# A nanobody against an ATP-cone domain, substitution by substitution

The starting design is a 124-residue nanobody that takes up no reliably predicted position on its target, an ATP-cone domain-containing protein from the Microgenomates group. Every structure and outcome here comes from a model's prediction, not from an experiment.

Target sequence: MDLQVQKKDGTLQPFDRSKISAGVMRSGAGIEEAENVTGQVETWAQGAAQNGVVGATELRAKVLEVLKTVNPTAGTAFESYQKPVVEPVEPESQPQV

Starting design: DVQLVESGGGLVQPGGSLRLSCAASGRTFSLSEMGWFRQAPGKEREFIGAIRLSSGSPYYAVSEKGRFTISRDNSKNTLYLQMNSLRPEDTAVYYCAAESKDSWENGDIFIQYWGQGTLVTVSS

Predicted complex (target, then binder):
Amino acid sequence: MDLQVQKKDGTLQPFDRSKISAGVMRSGAGIEEAENVTGQVETWAQGAAQNGVVGATELRAKVLEVLKTVNPTAGTAFESYQKPVVEPVEPESQPQV
Amino acid sequence: DVQLVESGGGLVQPGGSLRLSCAASGRTFSLSEMGWFRQAPGKEREFIGAIRLSSGSPYYAVSEKGRFTISRDNSKNTLYLQMNSLRPEDTAVYYCAAESKDSWENGDIFIQYWGQGTLVTVSS
Repeated sequence: MDLQVQKKDGTLQPFDRSKISAGVMRSGAGIEEAENVTGQVETWAQGAAQNGVVGATELRAKVLEVLKTVNPTAGTAFESYQKPVVEPVEPESQPQV
Repeated sequence: DVQLVESGGGLVQPGGSLRLSCAASGRTFSLSEMGWFRQAPGKEREFIGAIRLSSGSPYYAVSEKGRFTISRDNSKNTLYLQMNSLRPEDTAVYYCAAESKDSWENGDIFIQYWGQGTLVTVSS
């Protein structure tokens, strides 16, 4: 089943797991956390889609919800859009200096 | 719109170094960040690091151990990835990515722009 994501301007794009994973990782989550979040969101999206289409706003809200549960610090970064110059500390990694 | 074009990939021996370039063109003034990802065969795309364009400060994936350095040339809208001490497991397609300042307002959830990728092969 090929899911589509409808953006606010009405255009459709294919659902792309790698975009979700990339956004999650860029917010400070590790690869395993990003795969976890992406899998949960994909399962939800398959159930929430109408005629194979899920809204981008709803998808973003779901990604945020799941990410905040898995990695609250990354969830906060994801929510704010603008990233700080100094990265947050990751649970699976060494602190940034 | 924005176009991203990677270059600099190729075959390199273990222990070697390689510098990748990503040239951005188009409406580049609208960008907030640029970064690097890679995808090894059969694996999901992996974040390497990014740079906030307003400050020029790079940041890296927590799994990154200091062999890679991200920098940019402000005058040319070019992002670089310097890779040192390369190993066979670094073999992958390397992607440049960018996010606009207003991506969330347009409903774009994540990375908005991707390059086509450049292949790096680390083999003796």

Residues are numbered sequentially along each chain, not by an antibody scheme. Each trial alters the baseline, meaning the best design so far, and is compared with it.

## The CDR1 and CDR3 loops

Trial 1 makes two CDR3 substitutions, W104L and F110V, and with them the binder is expected to bind less tightly. Both trade an aromatic side chain for a smaller aliphatic one. Neither design has a dependable pose, so contacts cannot explain the loss.

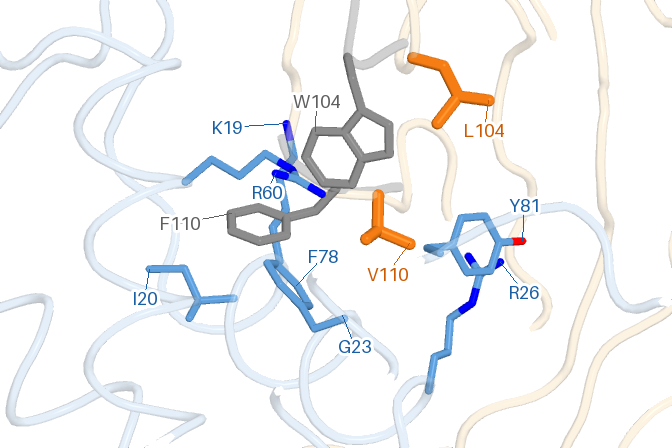
W104L and F110V near target K19, R60 and F78, with old side chains gray, new ones orange and target residues blue. The close-ups each come from a single predicted structure, whose polar contacts are dashed; the discussion ignores those that don't recur across predictions.

Trial 2 makes E33S in CDR1, and predicted binding moves downward. Serine removes a negative charge and shortens the side chain, but again there is no trustworthy placement to interpret. The starting design remains the baseline.

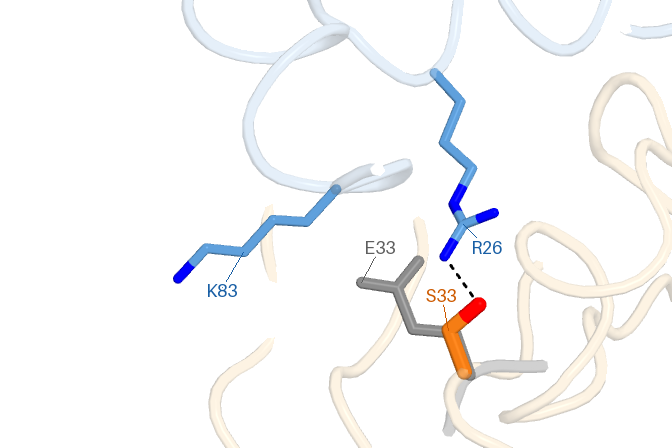
E33S with target R26 and K83.

Trial 3 combines S32I, W104G and I111F, which greatly raises predicted affinity over the baseline. A defined pose now appears. In CDR3, F111 rests against target A22 and hydrogen-bonds through its backbone to target K19, both helical residues. I32 in CDR1 only grazes target Y81, and G104 in CDR3 just brushes target K8.

Glycine may let the loop bend more freely, and phenylalanine may cover the small alanine well, but the trial cannot apportion the credit. All three substitutions carry forward.

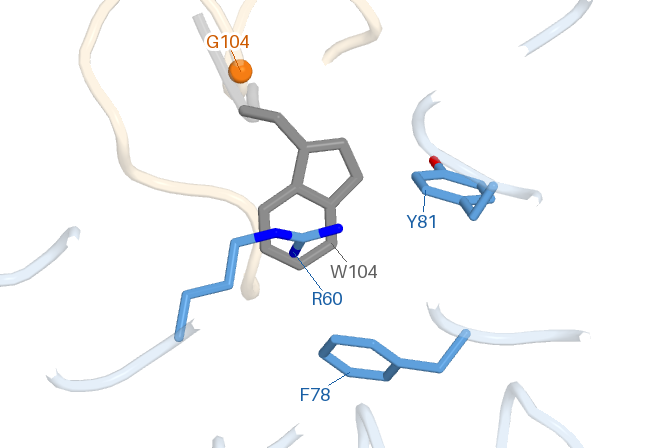
W104G with target R60, F78 and Y81.

## The target surface from K19 to R26

Trial 4 sets Y59E with F110E against the baseline, and modelled binding is far weaker. Before the change, Y59 in CDR2 lies against target M25 and R26, while F110 in CDR3 nestles among target K19, I20, G23 and F78. Afterward, no reliable pose remains. Nearby lysine and arginine do not guarantee a home for glutamate, since their long carbon chains also serve as packing surfaces.

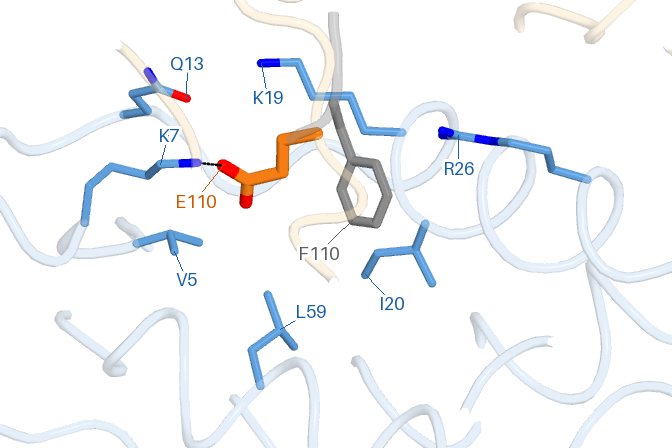
F110E with target K7, K19, I20 and R26.

Trial 5 checks F110Q alone, and in silico it looks like a large downgrade. The binder again loses its defined placement. Glutamine is neutral, so the loss does not require an added charge. The likely reading is that the patch around target I20 and F78 needs a large hydrophobic group, which also fits the earlier variants carrying valine and glutamate.

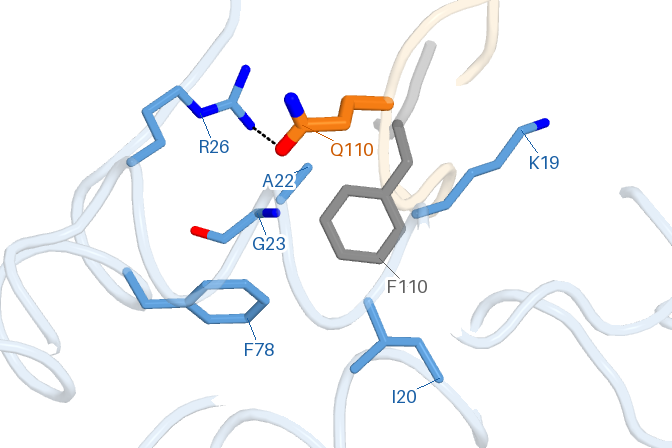
F110Q with target K19, I20, G23 and F78.

Trial 6 makes I32S, R52Q and I109S, and for this variant the predicted strength of binding shrinks sharply. In the baseline, I32 lightly meets target Y81, R52 in CDR2 hydrogen-bonds to the backbone of target R26, and I109 in CDR3 leans on target R60. The variant cannot be placed with confidence, and any of the three changes could be responsible.

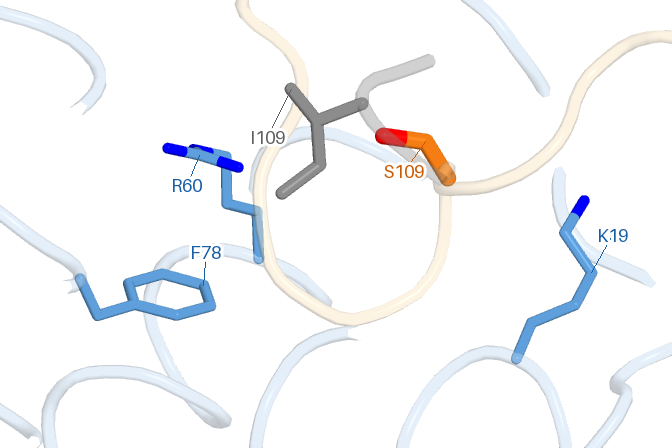
I109S, with the variant laid onto the earlier pose, near target K19, R60 and F78.

## CDR3 between target K19 and R60

Trial 7 introduces I109D, with which the binder is expected to bind less tightly. Aspartate exchanges the packing against target R60 for a salt bridge to target K19. The pose shifts, however, and binder N106 loses its hydrogen bonds to target loop residues K8 and D9. The new charge pair apparently does not repay those losses.

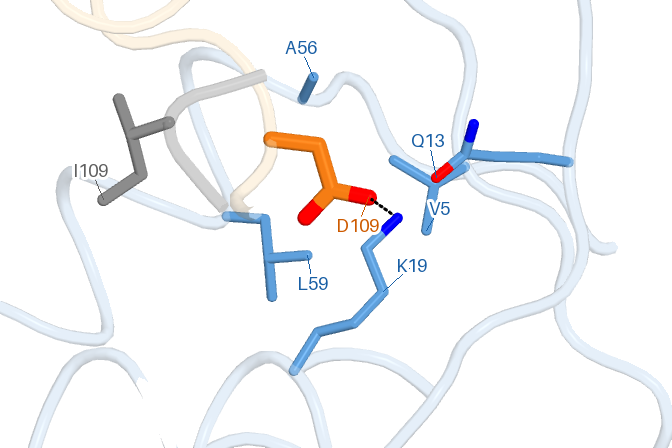
I109D, with the old binder laid onto the new pose, near target Q13, K19 and A56.

Trial 8 places the opposite charge there, I109K, and the predicted direction is steeply downward. Where isoleucine sits against target R60, lysine leaves the binder without a settled pose. Repulsion from target R60 and K19 is a plausible cause.

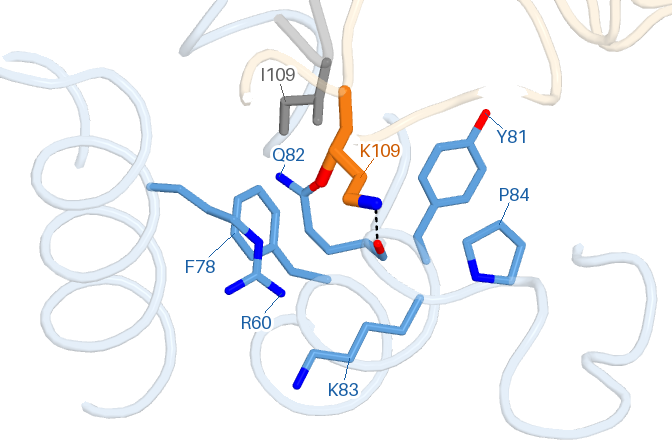
I109K with target R60, F78, Y81 and K83.

Trial 9 pairs E33Y with I109D, which raises computed affinity relative to the baseline. Y33 gives up glutamate's salt bridge to target R26 but still lies against that residue. D109 leaves target R60 and forms salt bridges with target K7 and K19.

As the pose shifts, binder Y59 gains a hydrogen bond to the backbone of target A22, and binder F110 reaches target R60. Binder R45 stops packing against target S18, and binder N106 loses its bonds to the backbone of target K8 and D9. Since I109D alone is unfavorable, its effect seems to depend on the rest of the design. Both substitutions join the baseline.

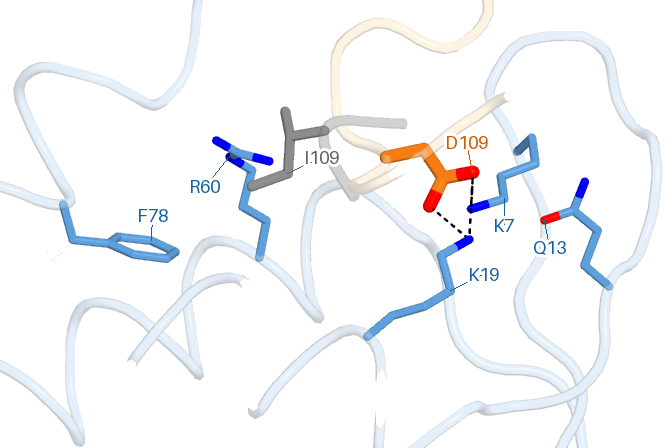
I109D with target K7, K19 and R60.

Trial 10 compares the reversal D109I with that baseline, and predicted binding is about equivalent. The salt bridges give way to packing against target A56, L59 and R60, plus a backbone hydrogen bond to target K19. Binder G104 and N106 bond to target K8, while binder F110 loses target R60.

Position 109 thus seems to have two comparable solutions, one charged and one hydrophobic, which points to E33Y as the main source of the preceding gain. D109 stays.

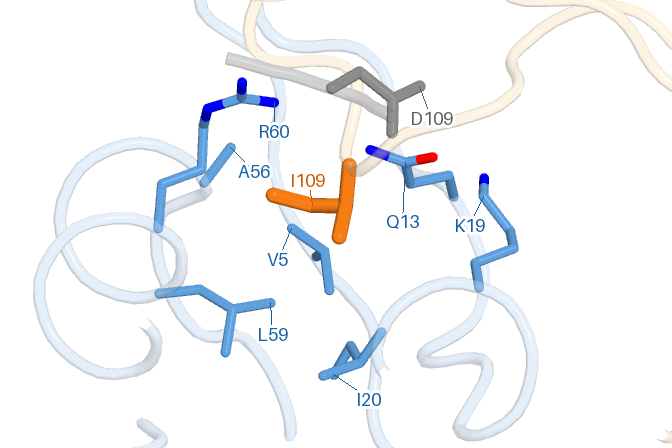
D109I with target K19, A56, L59 and R60.

Trial 11 checks Y59F, G107S and D108S, which the model sees as a downgrade. F59 still covers target M25 and R26, but lacks the hydroxyl to bond with the backbone of target A22. S107 skims target R60, where glycine has no steady partner. S108 rests on target A56 in place of aspartate's backbone bond to target R60, and binder I32 gains packing against target Y81. The missing hydrogen bonds are reasonable suspects, though neither is tested alone here.

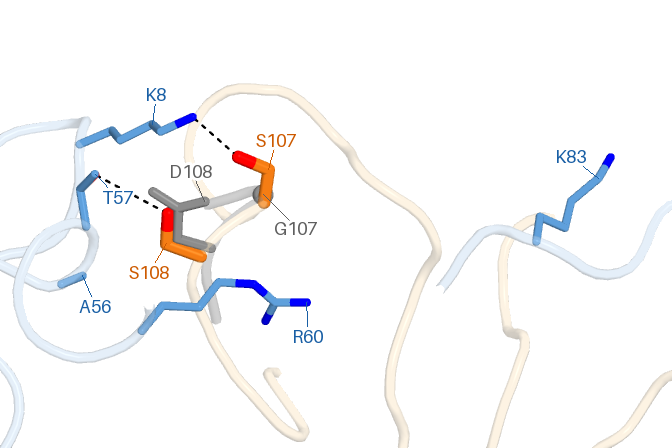
G107S and D108S with target A56, T57 and R60.

Trial 12 makes G107Y and D109G, and the variant's expected strength of binding shrinks. Tyrosine brings a previously idle position against target I20, L59 and R60. Meanwhile G109 loses the salt bridges to target K7 and K19, and binder D108 and F110 lose their contacts with target R60. The new ring may displace existing interactions more than it adds to them.

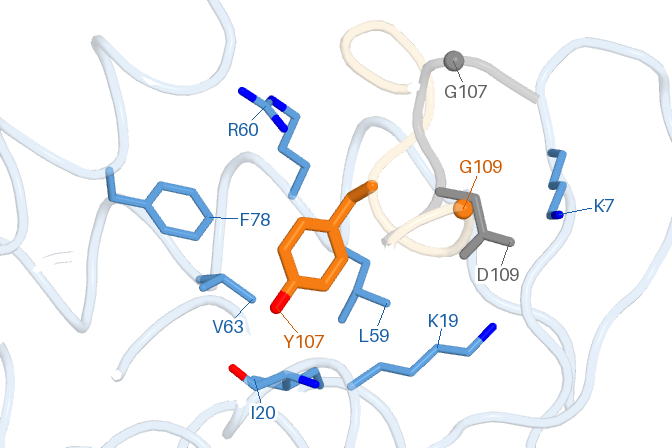
G107Y and D109G, with the old binder laid onto the new pose, near target K7, K19, I20 and R60.

Trial 13 introduces D108R, with which the binder is expected to bind about as tightly. The backbone hydrogen bond to target R60 survives. Arginine also stretches along target R60, Y81 and Q82 and bonds to the backbone of that tyrosine. A main-chain contact may explain why charge reversal is tolerated, but the added contacts bring no clear benefit, and D108 stays.

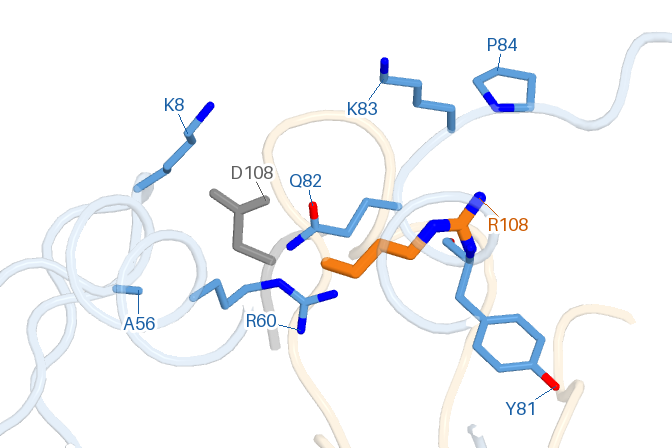
D108R with target R60, Y81 and Q82.

## Around target A22 and R26

Trial 14 makes F111W, and predicted binding heads downward. Tryptophan keeps phenylalanine's contact with target A22 and adds target K19, but the neighboring binder residue F110 loses touch with target G23. The larger ring may nudge F110 out of its close fit against the helix.

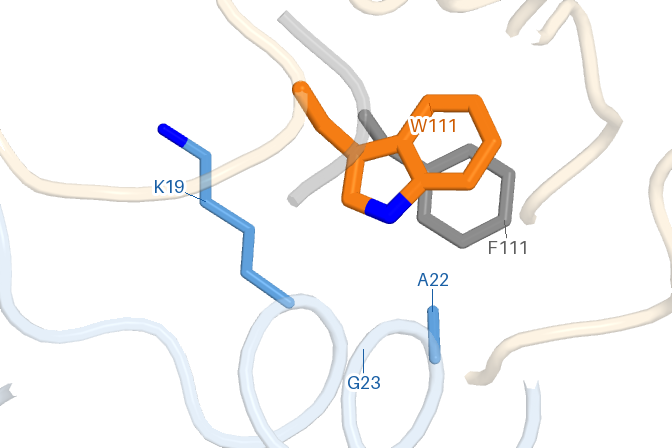
F111W with target K19, A22 and G23.

Trial 15 combines Y33W and E99Q, which lowers modelled affinity far below the baseline. Both original residues engage target R26, Y33 by packing and E99, in CDR3, by a salt bridge. The variant has no dependable pose. Glutamine cannot supply the charge and tryptophan may crowd the site, but the two effects cannot be separated.

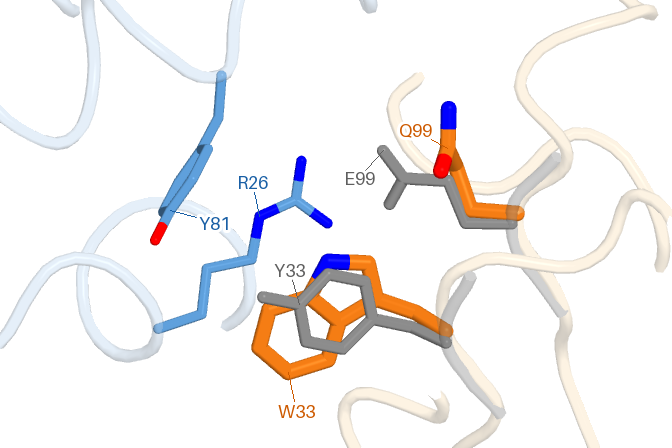
Y33W and E99Q, with the variant laid onto the earlier pose, near target R26 and Y81.

Trial 16 sets Y33M, E99D and D108F against the baseline, and computed binding is weaker. M33 still lies against target R26, but the shorter D99 no longer forms the salt bridge. F108 trades the backbone bond for broad packing on target I20, A56, L59, R60, V63 and F78, while the pose shifts and binder F110 loses target R60. Reach may matter as well as charge at position 99, though F108 could also be competing with F110.

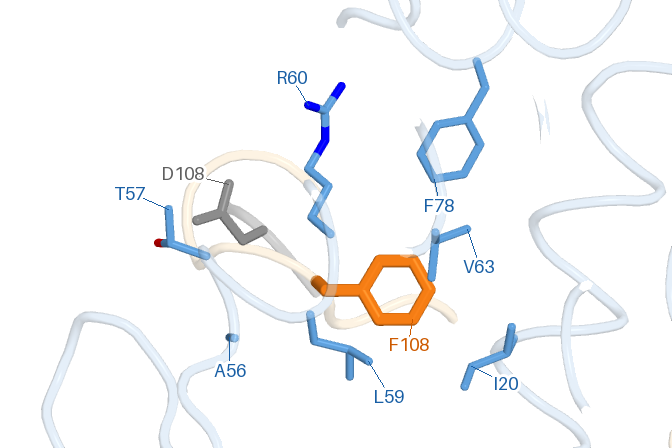
D108F with target I20, A56, R60, V63 and F78.

Trial 17 checks Y33A, and in silico it looks like an upgrade. Alanine hardly reaches target R26, against which tyrosine packs. Yet binder I32 now settles onto target R26 and Y81, and binder R52 gains a hydrogen bond to the backbone of target M25, although binder D108 loses its bond to target R60.

Removing the ring may let its neighbors move closer. Small size is not a general rule here, since serine fares worse than glutamate in the starting design and tyrosine appears to help in trial 9. A33 enters the baseline.

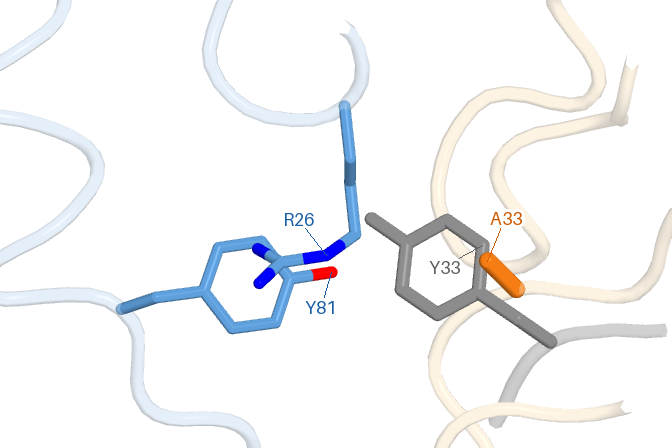
Y33A with target R26 and Y81.

Trial 18 makes F29K, D108W and D109W, and for this variant the predicted strength of binding shrinks. Position 29 in CDR1 has no lasting target contact either way. W108 goes from aspartate's glancing contact with target A56 and R60 to a spread across target V5, K7, K19, I20, A56 and L59. W109 leans on target R60 and forfeits the salt bridge to target K19. That loss, or crowding by adjacent tryptophans, may outweigh the added surface.

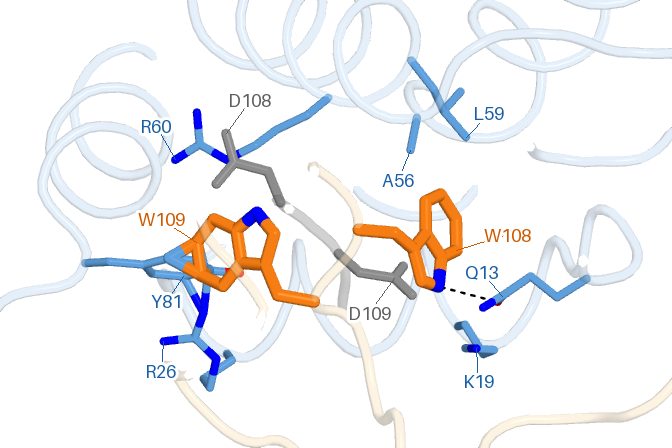
D108W and D109W with target K19, A56, L59 and R60.

## The interface as a whole

The best design is the one from trial 17, predicted to bind far better than the start. It carries S32I, E33A, W104G, I109D and I111F, and its interface is modelled with moderate confidence.

Final design: DVQLVESGGGLVQPGGSLRLSCAASGRTFSLIAMGWFRQAPGKEREFIGAIRLSSGSPYYAVSEKGRFTISRDNSKNTLYLQMNSLRPEDTAVYYCAAESKDSGENGDDFFQYWGQGTLVTVSS

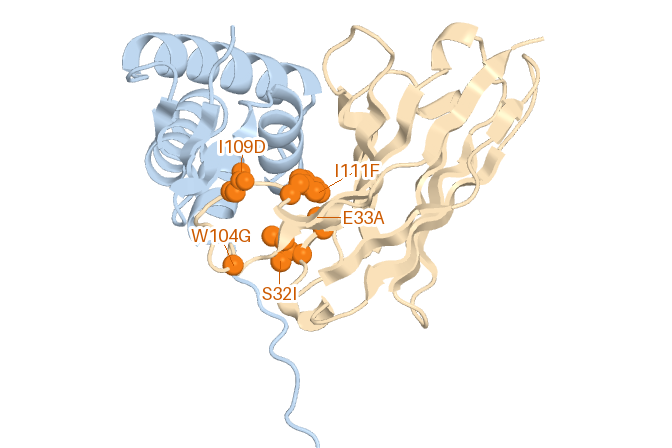
The whole final complex, with the target pale blue, the binder pale orange and side chains that differ from the start as orange spheres.

The predictions favor a binder anchored by CDR3 phenylalanines, with F110 among target K19, I20, R60, V63 and F78, and F111 on target A22. Around target R26, they favor a full-length acidic side chain at 99, hydrogen-bond donors at R52 and Y59, and hydrophobic I32 beside alanine at 33. Of this group, only position 33 is tested alone.

Framework residues, never varied here, complete the modelled surface. Binder F37, F47 and W114 cover the target helix around K19 and A22, while binder E44 and R45 form salt bridges with target R17 and D16, respectively.

Binder position 109 accepts isoleucine or, in a suitable context, aspartate, and 108 tolerates either charge. The predictions disfavor a polar residue at 110, lysine at 109 and tryptophan at 111. They also give no support to extra aromatic rings at 107 to 109, since every variant carrying one ranks lower despite its new contacts.